# Fitting an antibody to the strands and loops of an SH3 domain

How does an antibody grip a surface where charged and oily side chains lie side by side? Covering a nonpolar group releases water at a profit, but covering a charge or a backbone amide is costly unless a partner replaces that water. This is the problem posed by our target, the histone acetyltransferase Rv0428c-like SH3 domain-containing protein from Actinomycetes, whose site combines strands of mixed chemistry with glycine-containing loops.

The target sequence is: MNPGLGARLNITITPSDVGKRVTTRRRVPEGFRDAVGRLEFWRDGVLGVRKRDGTLVEIPQETLAAAKVVPG

The starting antibody Fv is: VH: EVQLVQSGAEVKKPGSSVKVSCKASGGTFSTSDISWVRQAPGQGLEWMGVIILRFDALNYAQKFQGRVTITADESTSTAYMELSSLRSEDTAVYYCARSESDRSGRTSWGQGTLVTVSS VL: NFMLTQPHSVSESPGKTVTISCTRSSGNIGGFSVQWYQQRPGSAPTTVIYEYKKRLSGVPDRFSGSIDSSSNSASLTISGLKTEDEADYYCQSLDLTTIQYVFGGGTKLTVL

Modelled complex:
């Protein structure tokens, strides 16, 4: 059996996950960028992810390639 | 900063399997994308597959689908590549390569592991 | 699946400029991350360019990368060639959504 499950990255978060800790991957012209932190908002097609260092990363929904809720 | 140390050279018989390890030190292992790449003598680089640890995602090059298995053990910061049903054409140097998750394509390479398949 | 095509070899004199092309067979190269690696004989590859145009720390500024959407290609340009630049060069394209990683066939650069 090949353990190669999940050959595609998926978005498994919704606006109801605001307040939870998430990991995200977005497309940028250079390739990709990840942001991990608390999903503070998801409004008007933009996600706000607050990293532990206090940085707010604003992510246009159309650029999102993967996201999931993570512990902690 | 990031170091990748691979297991030692192996000599294998046709039909057997080989499992190569790649131990990472420095950086954060759980946010790594780790590829396996091989190079037959005198030939180019050939991508075999990748594990994307942040998302538990895995993909193999179609040529190796069914023969390659990539795994990772986060408690030891080690990735593994196992290639089964070995043939003489699988003789190559096998590399692991780690990419940073925050900056696409910044790649550190292991030193390589020579696998020789001979009867 | 797609392929990345590179010239098999290129050569040029010290002090001159060489460009190594990397052409993608299907799909738009501009939608993917592109890397360039240098491999000297007997050594593991090392990254010279990532994110199609960014130099890794320590790489001389005479190395540059670019993308041309009209020819669906990436290029590595090395100006002021030195004998130490003699190596094999590989491009790589990454599709981060479909998890597709492809290497070009490699280009041997000879500095005469």
């Amino acid at each position: 059996m090949n353990p190669g499950l999940g050959a595609r990255l998926n978005i498994t978060i919704t606006p109801s996950d605001v307040g939870k800790r998430v990991t995200t991957r977005r497309r940028v012209p250079e390739g990709f960028r990840d942001a991990v932190g608390r999903l503070e908002f998801w409004r008007d097609g933009v996600l706000g992810v607050r990293k532990r260092d206090g940085t707010l990363v604003e992510i246009p929904q159309e650029t999102l390639a993967a996201a999931k809720v993570v512990p902690g | 900063e990031v170091q990748l140390v691979q297991s030692g050279a192996e000599v294998k018989k046709p039909g057997s399997s080989v499992k190569v390890s790649c131990k990472a030190s420095g950086g954060t292992f759980s946010t790594s994308d780790i590829s396996w790449v091989r190079q037959a003598p005198g030939q180019g680089l050939e991508w075999m597959g990748v594990i994307i640890l942040r998302f538990d995602a895995l993909n193999y090059a179609q040529k190796f689908q069914g023969r390659v298995t990539i795994t990772a053990d986060e408690s030891t910061s080690t990735a593994y590549m196992e290639l089964s049903s070995l043939r003489s054409e699988d003789t190559a140097v096998y590399y692991c390569a780690r990419s940073e998750s925050d900056r696409s394509g910044r790649t550190s390479w292991g030193q390589g592991t020579l696998v020789t398949v001979s009867s | 699946n797609f392929m990345l095509t590179q010239p098999h070899s290129v050569s040029e004199s010290p002090g001159k400029t060489v460009t190594i092309s990397c052409t993608r067979s299907s799909g738009n190269i501009g939608g993917f991350s592109v890397q360039w690696y240098q491999q000297r004989p007997g050594s593991a590859p090392t990254t010279v360019i990532y994110e199609y145009k960014k130099r890794l720390s320590g790489v001389p500024d005479r190395f540059s990368g670019s993308i041309d959407s009209s020819s669906n290609s990436a290029s590595l340009t090395i100006s002021g060639l030195k004998t130490e630049d003699e190596a094999d060069y590989y491009c790589q394209s990454l599709d981060l959504t479909t998890i597709q990683y492809v290497f070009g066939g490699g280009t041997k650069l000879t500095v005469l």

Binder residues are labelled heavy or light, and numbering runs sequentially along each chain, following no antibody scheme. All structures and binding outcomes here are computed predictions, not laboratory measurements. Each variant is made from, and compared with, the best design so far, called the baseline.

## 1. Heavy Asn59Ala, heavy Ser101Arg and light Leu96Tyr

Heavy Asn59 has no steady partner, heavy Ser101 grazes target Arg25 and Asp34, and light Leu96 rests on target Gly31 and Phe32. What happens when the first shrinks and the others grow?

Result: The variant is computed to be about neutral, and the baseline stays. Heavy Ala59 brushes target Ala7, heavy Arg101 lies against target Arg25 and Phe32, and light Tyr96 hydrogen-bonds to target Arg27. Heavy Arg54, however, now sits near target Arg25, so repulsion may cancel the gains.

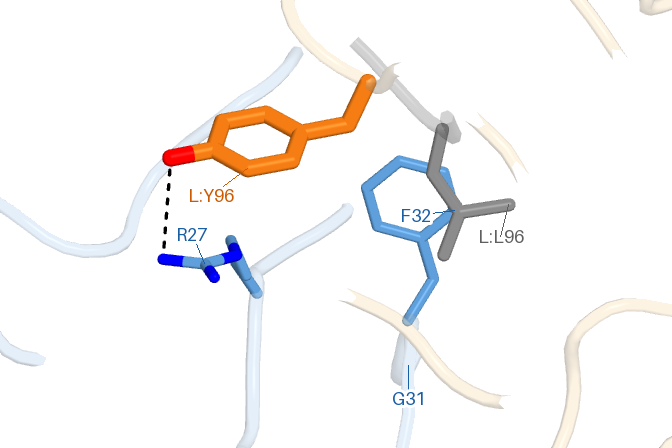
Light Leu96Tyr is shown with the old side chain gray, the new one orange, and target Arg27, Gly31 and Phe32 blue. Only one of the repeated predictions is pictured each time, with dashes for its possible hydrogen bonds; some don't hold up in repeat predictions, and the text doesn't count them.

## 2. Heavy Ile52Lys and heavy Asn59Tyr

In CDR-H2, heavy Ile52 just reaches target Arg25, while heavy Asn59 makes no lasting contact. How do a lysine and a tyrosine fare here?

Result: This pair is computed to be strongly unfavorable and is dropped. The binder cannot be placed reliably, so its new contacts are unknown. Lysine beside target Arg25 could be repelled, though the tyrosine's bulk may also matter.

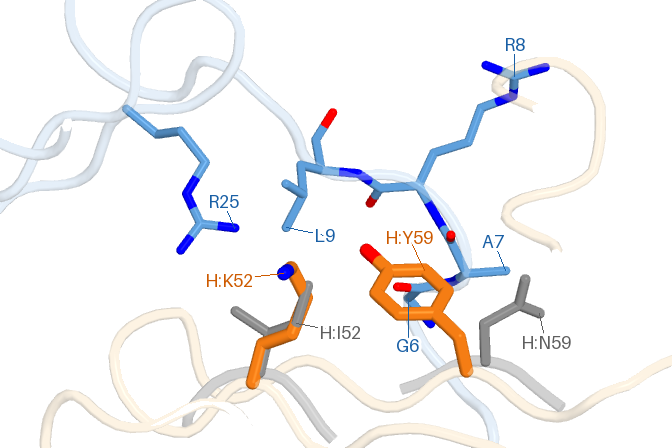
Heavy Ile52Lys and Asn59Tyr are laid onto the baseline's pose, near target Ala7, Arg8, Leu9 and Arg25.

## 3. Light Ile99Tyr

Light Ile99, in CDR-L3, leans on target Leu9. What does a longer, aromatic side chain with a hydroxyl do in its place?

Result: Little changes in the computed outcome, and isoleucine stays. The tyrosine keeps target Leu9, reaches Phe32 and hydrogen-bonds to Arg25. The pose shifts, however, and heavy Phe55 leaves target Leu9 while contacts form elsewhere, which suggests an even trade.

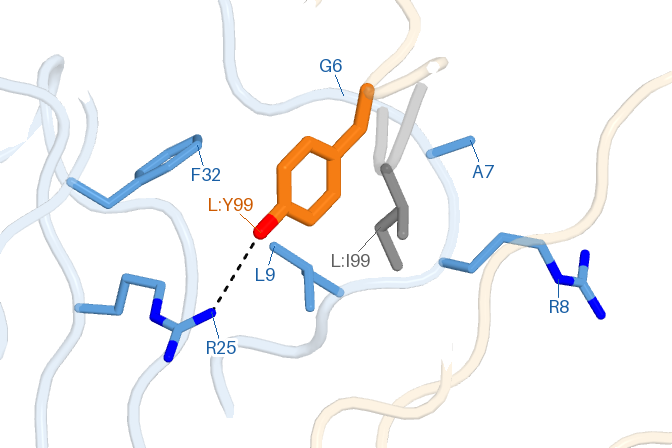
Light Ile99Tyr appears with target Leu9, Arg25 and Phe32.

## 4. Heavy Asp33Glu, heavy Phe55Met and light Ser33Thr

Heavy Asp33, in CDR-H1, forms a salt bridge with target Arg25. Heavy Phe55, in CDR-H2, nestles among target Leu9, Thr23, Thr24, Arg25 and Ala66, and light Ser33 skims target Glu30 and Gly31. What follows if each keeps its broad chemistry but changes shape?

Result: The combination is computed to be strongly unfavorable, yields no trustworthy pose and is discarded. No single change can be blamed, but similar chemistry does not ensure similar fit: glutamate carries its charge farther out, methionine lacks a flat ring, and threonine adds a branch.

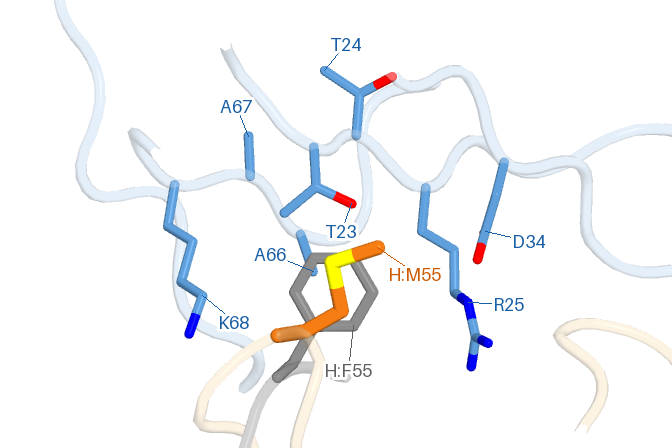
Heavy Phe55Met is drawn with target Thr23, Thr24, Arg25 and Ala66.

## 5. Heavy Arg54Thr and heavy Phe55Leu

Heavy Arg54 lies on target Thr23 and pairs with Asp34, while heavy Phe55 covers the patch around target Thr24 and Ala66. How does CDR-H2 manage with smaller residues at both positions?

Result: Together they are computed to be strongly unfavorable, leaving the baseline in place. No dependable binding mode emerges. Threonine cannot make the salt bridge and leucine covers less surface, and either loss could be responsible.

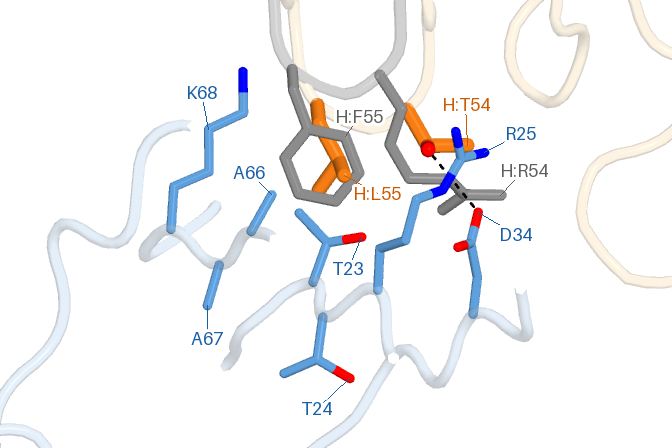
Heavy Arg54Thr and Phe55Leu are shown beside target Thr23, Arg25, Asp34 and Ala66.

## 6. Heavy Asp102Tyr, heavy Ser104Phe and light Glu51Trp

In CDR-H3, heavy Asp102 lightly contacts target Phe32, Arg33 and Asp34, and heavy Ser104 hydrogen-bonds to the backbone of target Phe32. Light Glu51 touches target Glu30 and forms a salt bridge with Arg33. What if all three become aromatic?

Result: The exchange is computed to be strongly unfavorable and is not kept. The model finds no convincing arrangement. The rings cannot reproduce the old polar pairings and may crowd the strand, but their separate effects are unknown.

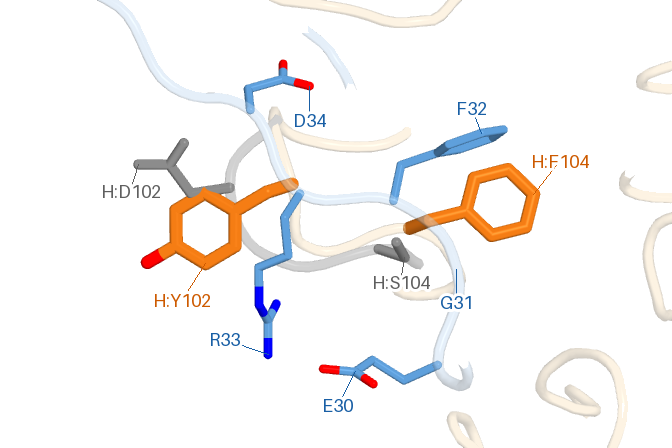
Heavy Asp102Tyr and Ser104Phe appear alongside target Glu30 through Asp34.

## 7. Heavy Phe55Val

The ring of heavy Phe55 spans target Leu9, Thr23 through Arg25, and Ala66. How does valine, also nonpolar, compare when nothing else changes?

Result: Valine is computed to be strongly unfavorable, and phenylalanine remains. This change alone leaves the pose uncertain. Hydrophobicity is apparently not enough, probably because a short, branched side chain cannot cover the patch as a ring does.

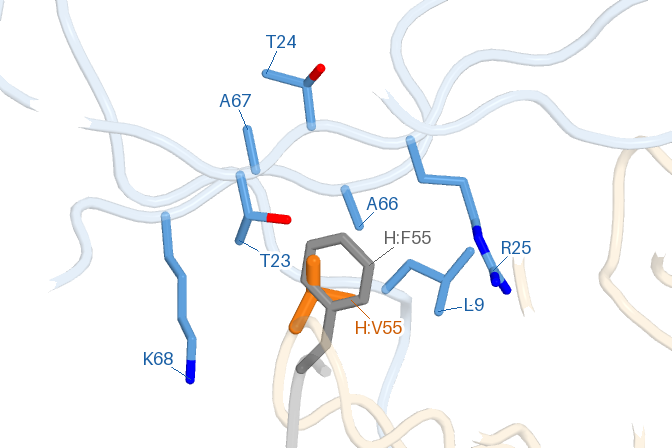
Heavy Phe55Val is shown among target Leu9, Thr23, Thr24, Arg25 and Ala66.

## 8. Light Ser33Gly

Light Ser33, in CDR-L1, makes only glancing contact with target Glu30 and Gly31. What comes of removing its side chain?

Result: The change is computed to be strongly favorable and becomes the baseline. The glycine backbone hydrogen-bonds to the backbone of target Pro29 and Glu30. Nearby, light Tyr52 bonds to the backbone of target Pro29, and light Phe32 settles on target Gly31 and Phe32. Glycine's small size and conformational freedom probably let the loops draw together.

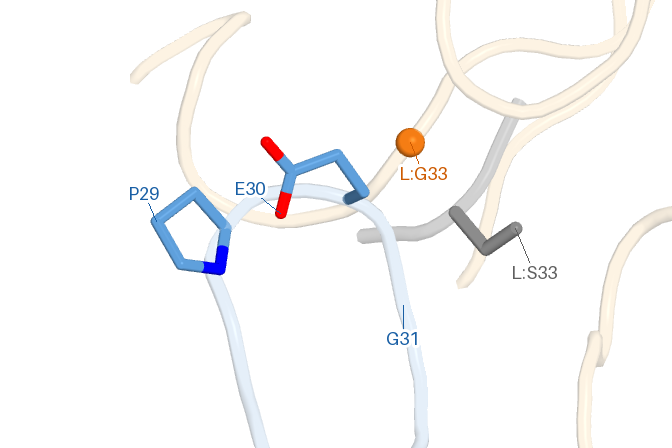
Light Ser33Gly is drawn next to target Pro29, Glu30 and Gly31.

## 9. Light Gly31Asn

In the same loop, light Gly31 grazes target Pro29. What happens when this glycine acquires a side chain?

Result: Asparagine is computed to be about neutral, so the baseline holds. It only brushes target Val28 and Pro29, and presumably lies too near the rim to add or disturb much.

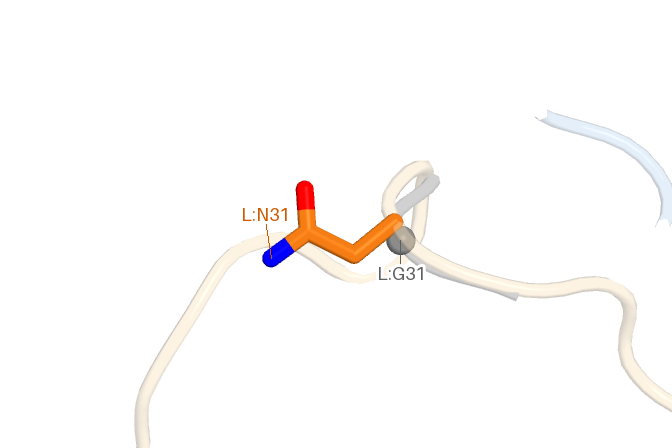
Light Gly31Asn is shown with no target residue near enough to draw.

## 10. Light Glu51Arg and light Leu94Ile

Light Glu51, in CDR-L2, rests on target Glu30 and pairs with Arg33, while light Leu94, in CDR-L3, presses on target Phe32. How does a charge reversal fare alongside a swap of isomers?

Result: The pair is computed to be unfavorable and is set aside. The arginine still touches target Glu30 and bonds to the backbone of Phe32, but it puts positive charge beside Arg33. The isoleucine hardly reaches target Phe32, and light Gly33 loses its backbone bond to target Glu30. Turning attraction into repulsion is a plausible cause, though it is not tested alone.

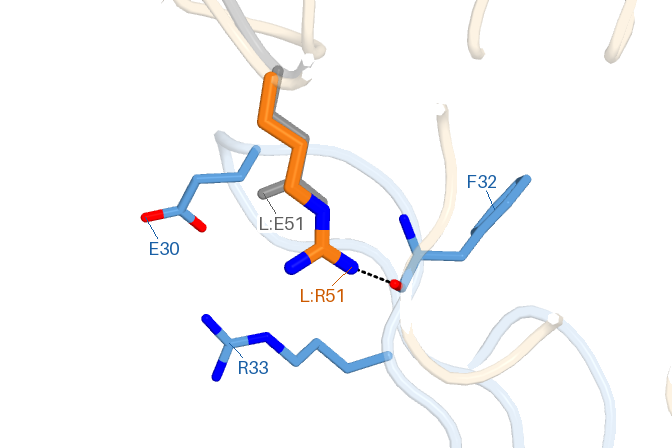
Light Glu51Arg appears with target Glu30, Phe32 and Arg33.

## 11. Heavy Asp33Trp

Heavy Asp33 pairs its negative charge with target Arg25. Arginine can also stack on aromatic rings, so what does tryptophan do here?

Result: Tryptophan is computed to be strongly unfavorable, and aspartate stays. No reliable complex is predicted. Variant 4, which carries glutamate here among other changes, also fares badly, so both charge and short reach may matter.

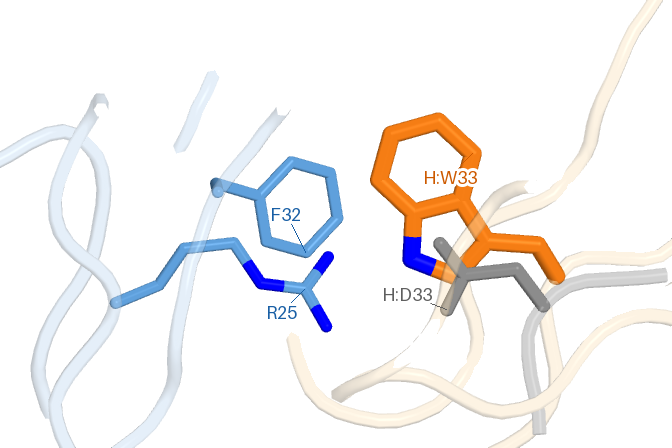
Heavy Asp33Trp is shown with target Arg25 and Phe32.

## 12. Light Gly31Asn and light Thr97Tyr

In the current baseline, light Gly31 skims target Pro29, and light Thr97, in CDR-L3, just reaches target Arg8. What happens when the asparagine returns with a tyrosine for company?

Result: This combination is computed to be favorable, and both changes join the baseline. The asparagine again brushes target Val28 and Pro29, while the tyrosine has no persistent partner. Comparison with variant 9 points to the tyrosine, alone or with the asparagine, but the contacts do not explain the gain.

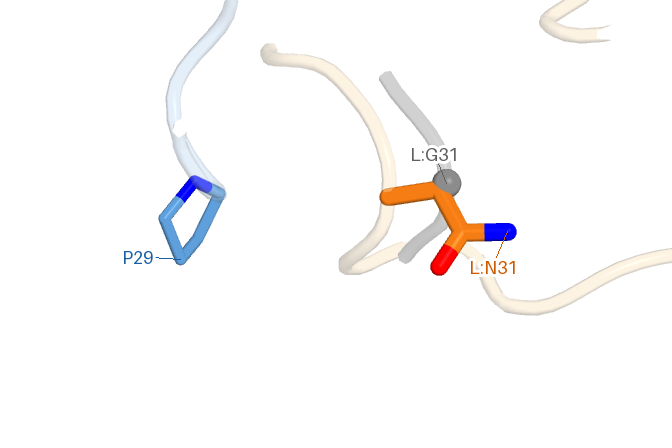
Light Gly31Asn is drawn beside target Pro29.

## 13. Heavy Ile52Glu and heavy Ala57Arg

Heavy Ile52 now rests on target Leu9, and heavy Ala57 on target Arg8 and Leu9. What is the effect of putting charges at these CDR-H2 positions?

Result: The charges are computed to be unfavorable and are not adopted. The glutamate forms a salt bridge with target Arg25, and the arginine meets target Asn10 and bonds to the backbone of Ala65. Yet heavy Phe55 leaves target Leu9, and heavy Arg54 loses its hydrogen bond to target Thr23 and its packing against Asp34. The new polar contacts seem not to repay what they displace.

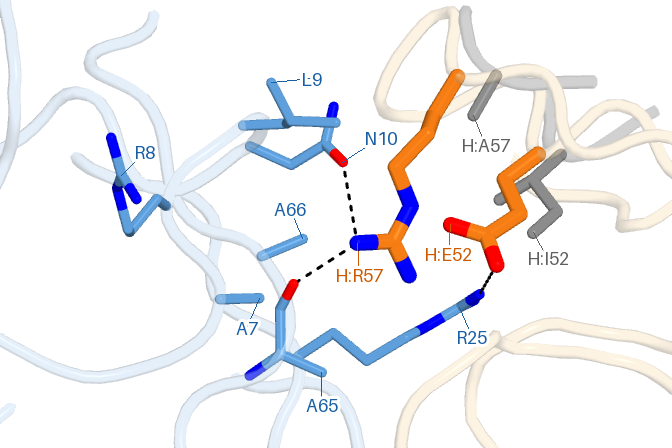
Heavy Ile52Glu and Ala57Arg appear with target Leu9, Asn10, Arg25 and Ala65.

## 14. Heavy Leu58Thr, light Phe32His and light Leu94Ile

Heavy Leu58, in CDR-H2, shares a backbone hydrogen bond with target Ala7. Light Phe32, in CDR-L1, now only grazes target Pro29, and light Leu94 lies against target Phe32. How do these three changes add up?

Result: The set is computed to be favorable and becomes the baseline. Light His32 makes a backbone-to-backbone bond with target Pro29, while target Lys68 gains packing from heavy Phe55 and a salt bridge from heavy Asp56. These gains may outweigh the threonine's loss of steady contact and the isoleucine's fainter touch on target Phe32, but no single change can take the credit.

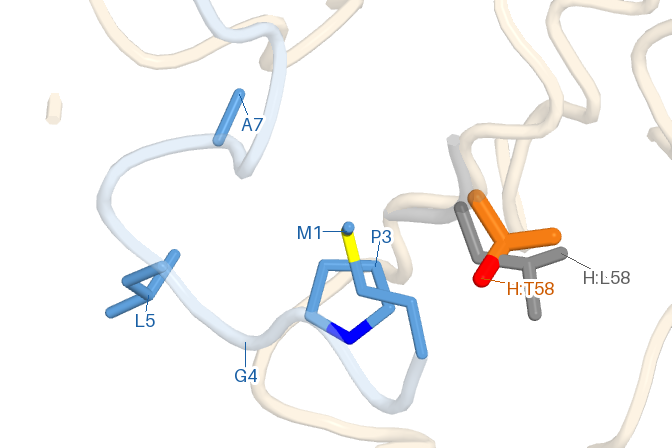
Heavy Leu58Thr is shown near target Pro3, Gly4, Leu5 and Ala7.

## 15. Heavy Phe55His and light His32Thr

Heavy Phe55 now covers target Leu9, Thr23 through Arg25, and Ala66 through Lys68. Light His32 bonds through its backbone to target Pro29. What if the first becomes a polar ring and the second gives up its ring?

Result: The variant is computed to be unfavorable, so the baseline stands. The threonine preserves the backbone bond. Heavy His55 keeps much of the packing and hydrogen-bonds to target Asp34, but no longer covers Ala67 or Lys68, and heavy Arg54 loses its backbone bond to target Lys68. The patch probably prefers a larger, nonpolar ring, although the light-chain change may contribute.

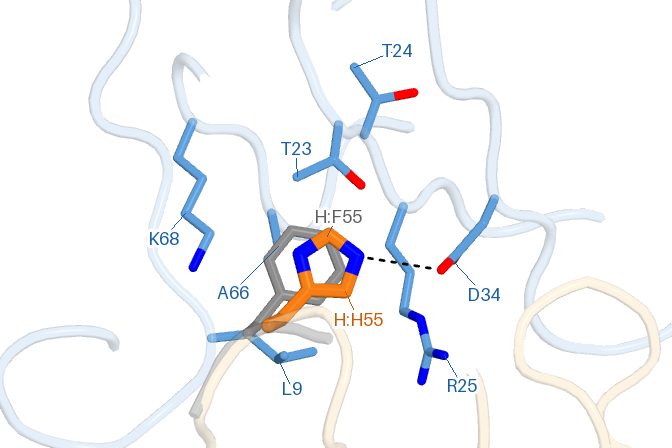
Heavy Phe55His is drawn among target Leu9, Thr23, Arg25, Asp34 and Lys68.

## What does this target want from a binder?

Variant 14 is the best design overall, and is computed to be far more favorable than the start. It carries heavy Leu58Thr and light Gly31Asn, Phe32His, Ser33Gly, Leu94Ile and Thr97Tyr.

Its sequence is: VH: EVQLVQSGAEVKKPGSSVKVSCKASGGTFSTSDISWVRQAPGQGLEWMGVIILRFDATNYAQKFQGRVTITADESTSTAYMELSSLRSEDTAVYYCARSESDRSGRTSWGQGTLVTVSS VL: NFMLTQPHSVSESPGKTVTISCTRSSGNIGNHGVQWYQQRPGSAPTTVIYEYKKRLSGVPDRFSGSIDSSSNSASLTISGLKTEDEADYYCQSIDLYTIQYVFGGGTKLTVL

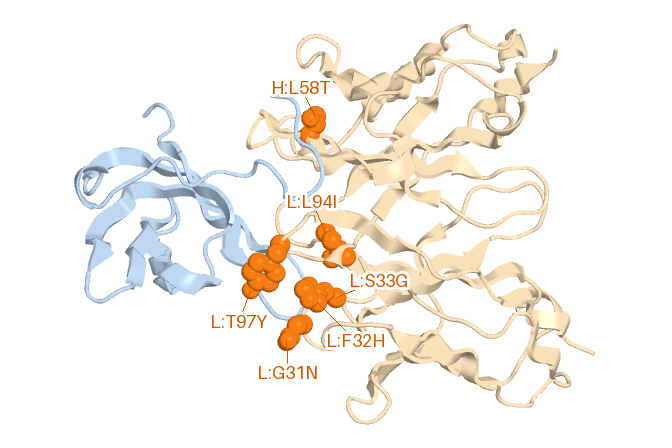
The whole complex is shown with the target pale blue, the binder pale orange, and side chains that differ from the start as orange spheres.

On the heavy chain, the predictions favor a broad nonpolar ring flanked by matched charges. Phe55 covers the target strands, and every variant replacing it does worse. Heavy Asp33, Arg54 and Asp56 pair with target Arg25, Asp34 and Lys68, respectively. Nonpolar heavy Ile52 and Ala57 cover target Leu9, and small, polar heavy Ser104 bonds to the backbone of target Phe32.

On the light chain, they favor close backbone contact with the target loop at Pro29, and glycine at light position 33 is the clearest single gain. Acidic light Glu51 complements target Arg33. In the best design, light Leu96 and Ile99 supply nonpolar surface for target Phe32, and light Tyr97 comes to rest on target Arg27.

The predictions argue against shrinking the ring at heavy position 55, replacing paired polar residues with bulky aromatics, and placing charges over target Leu9 or positive groups beside the target's arginines, though much of this evidence comes from combined changes. They favor preserving the existing fit over adding a hydrogen bond or salt bridge that disturbs it.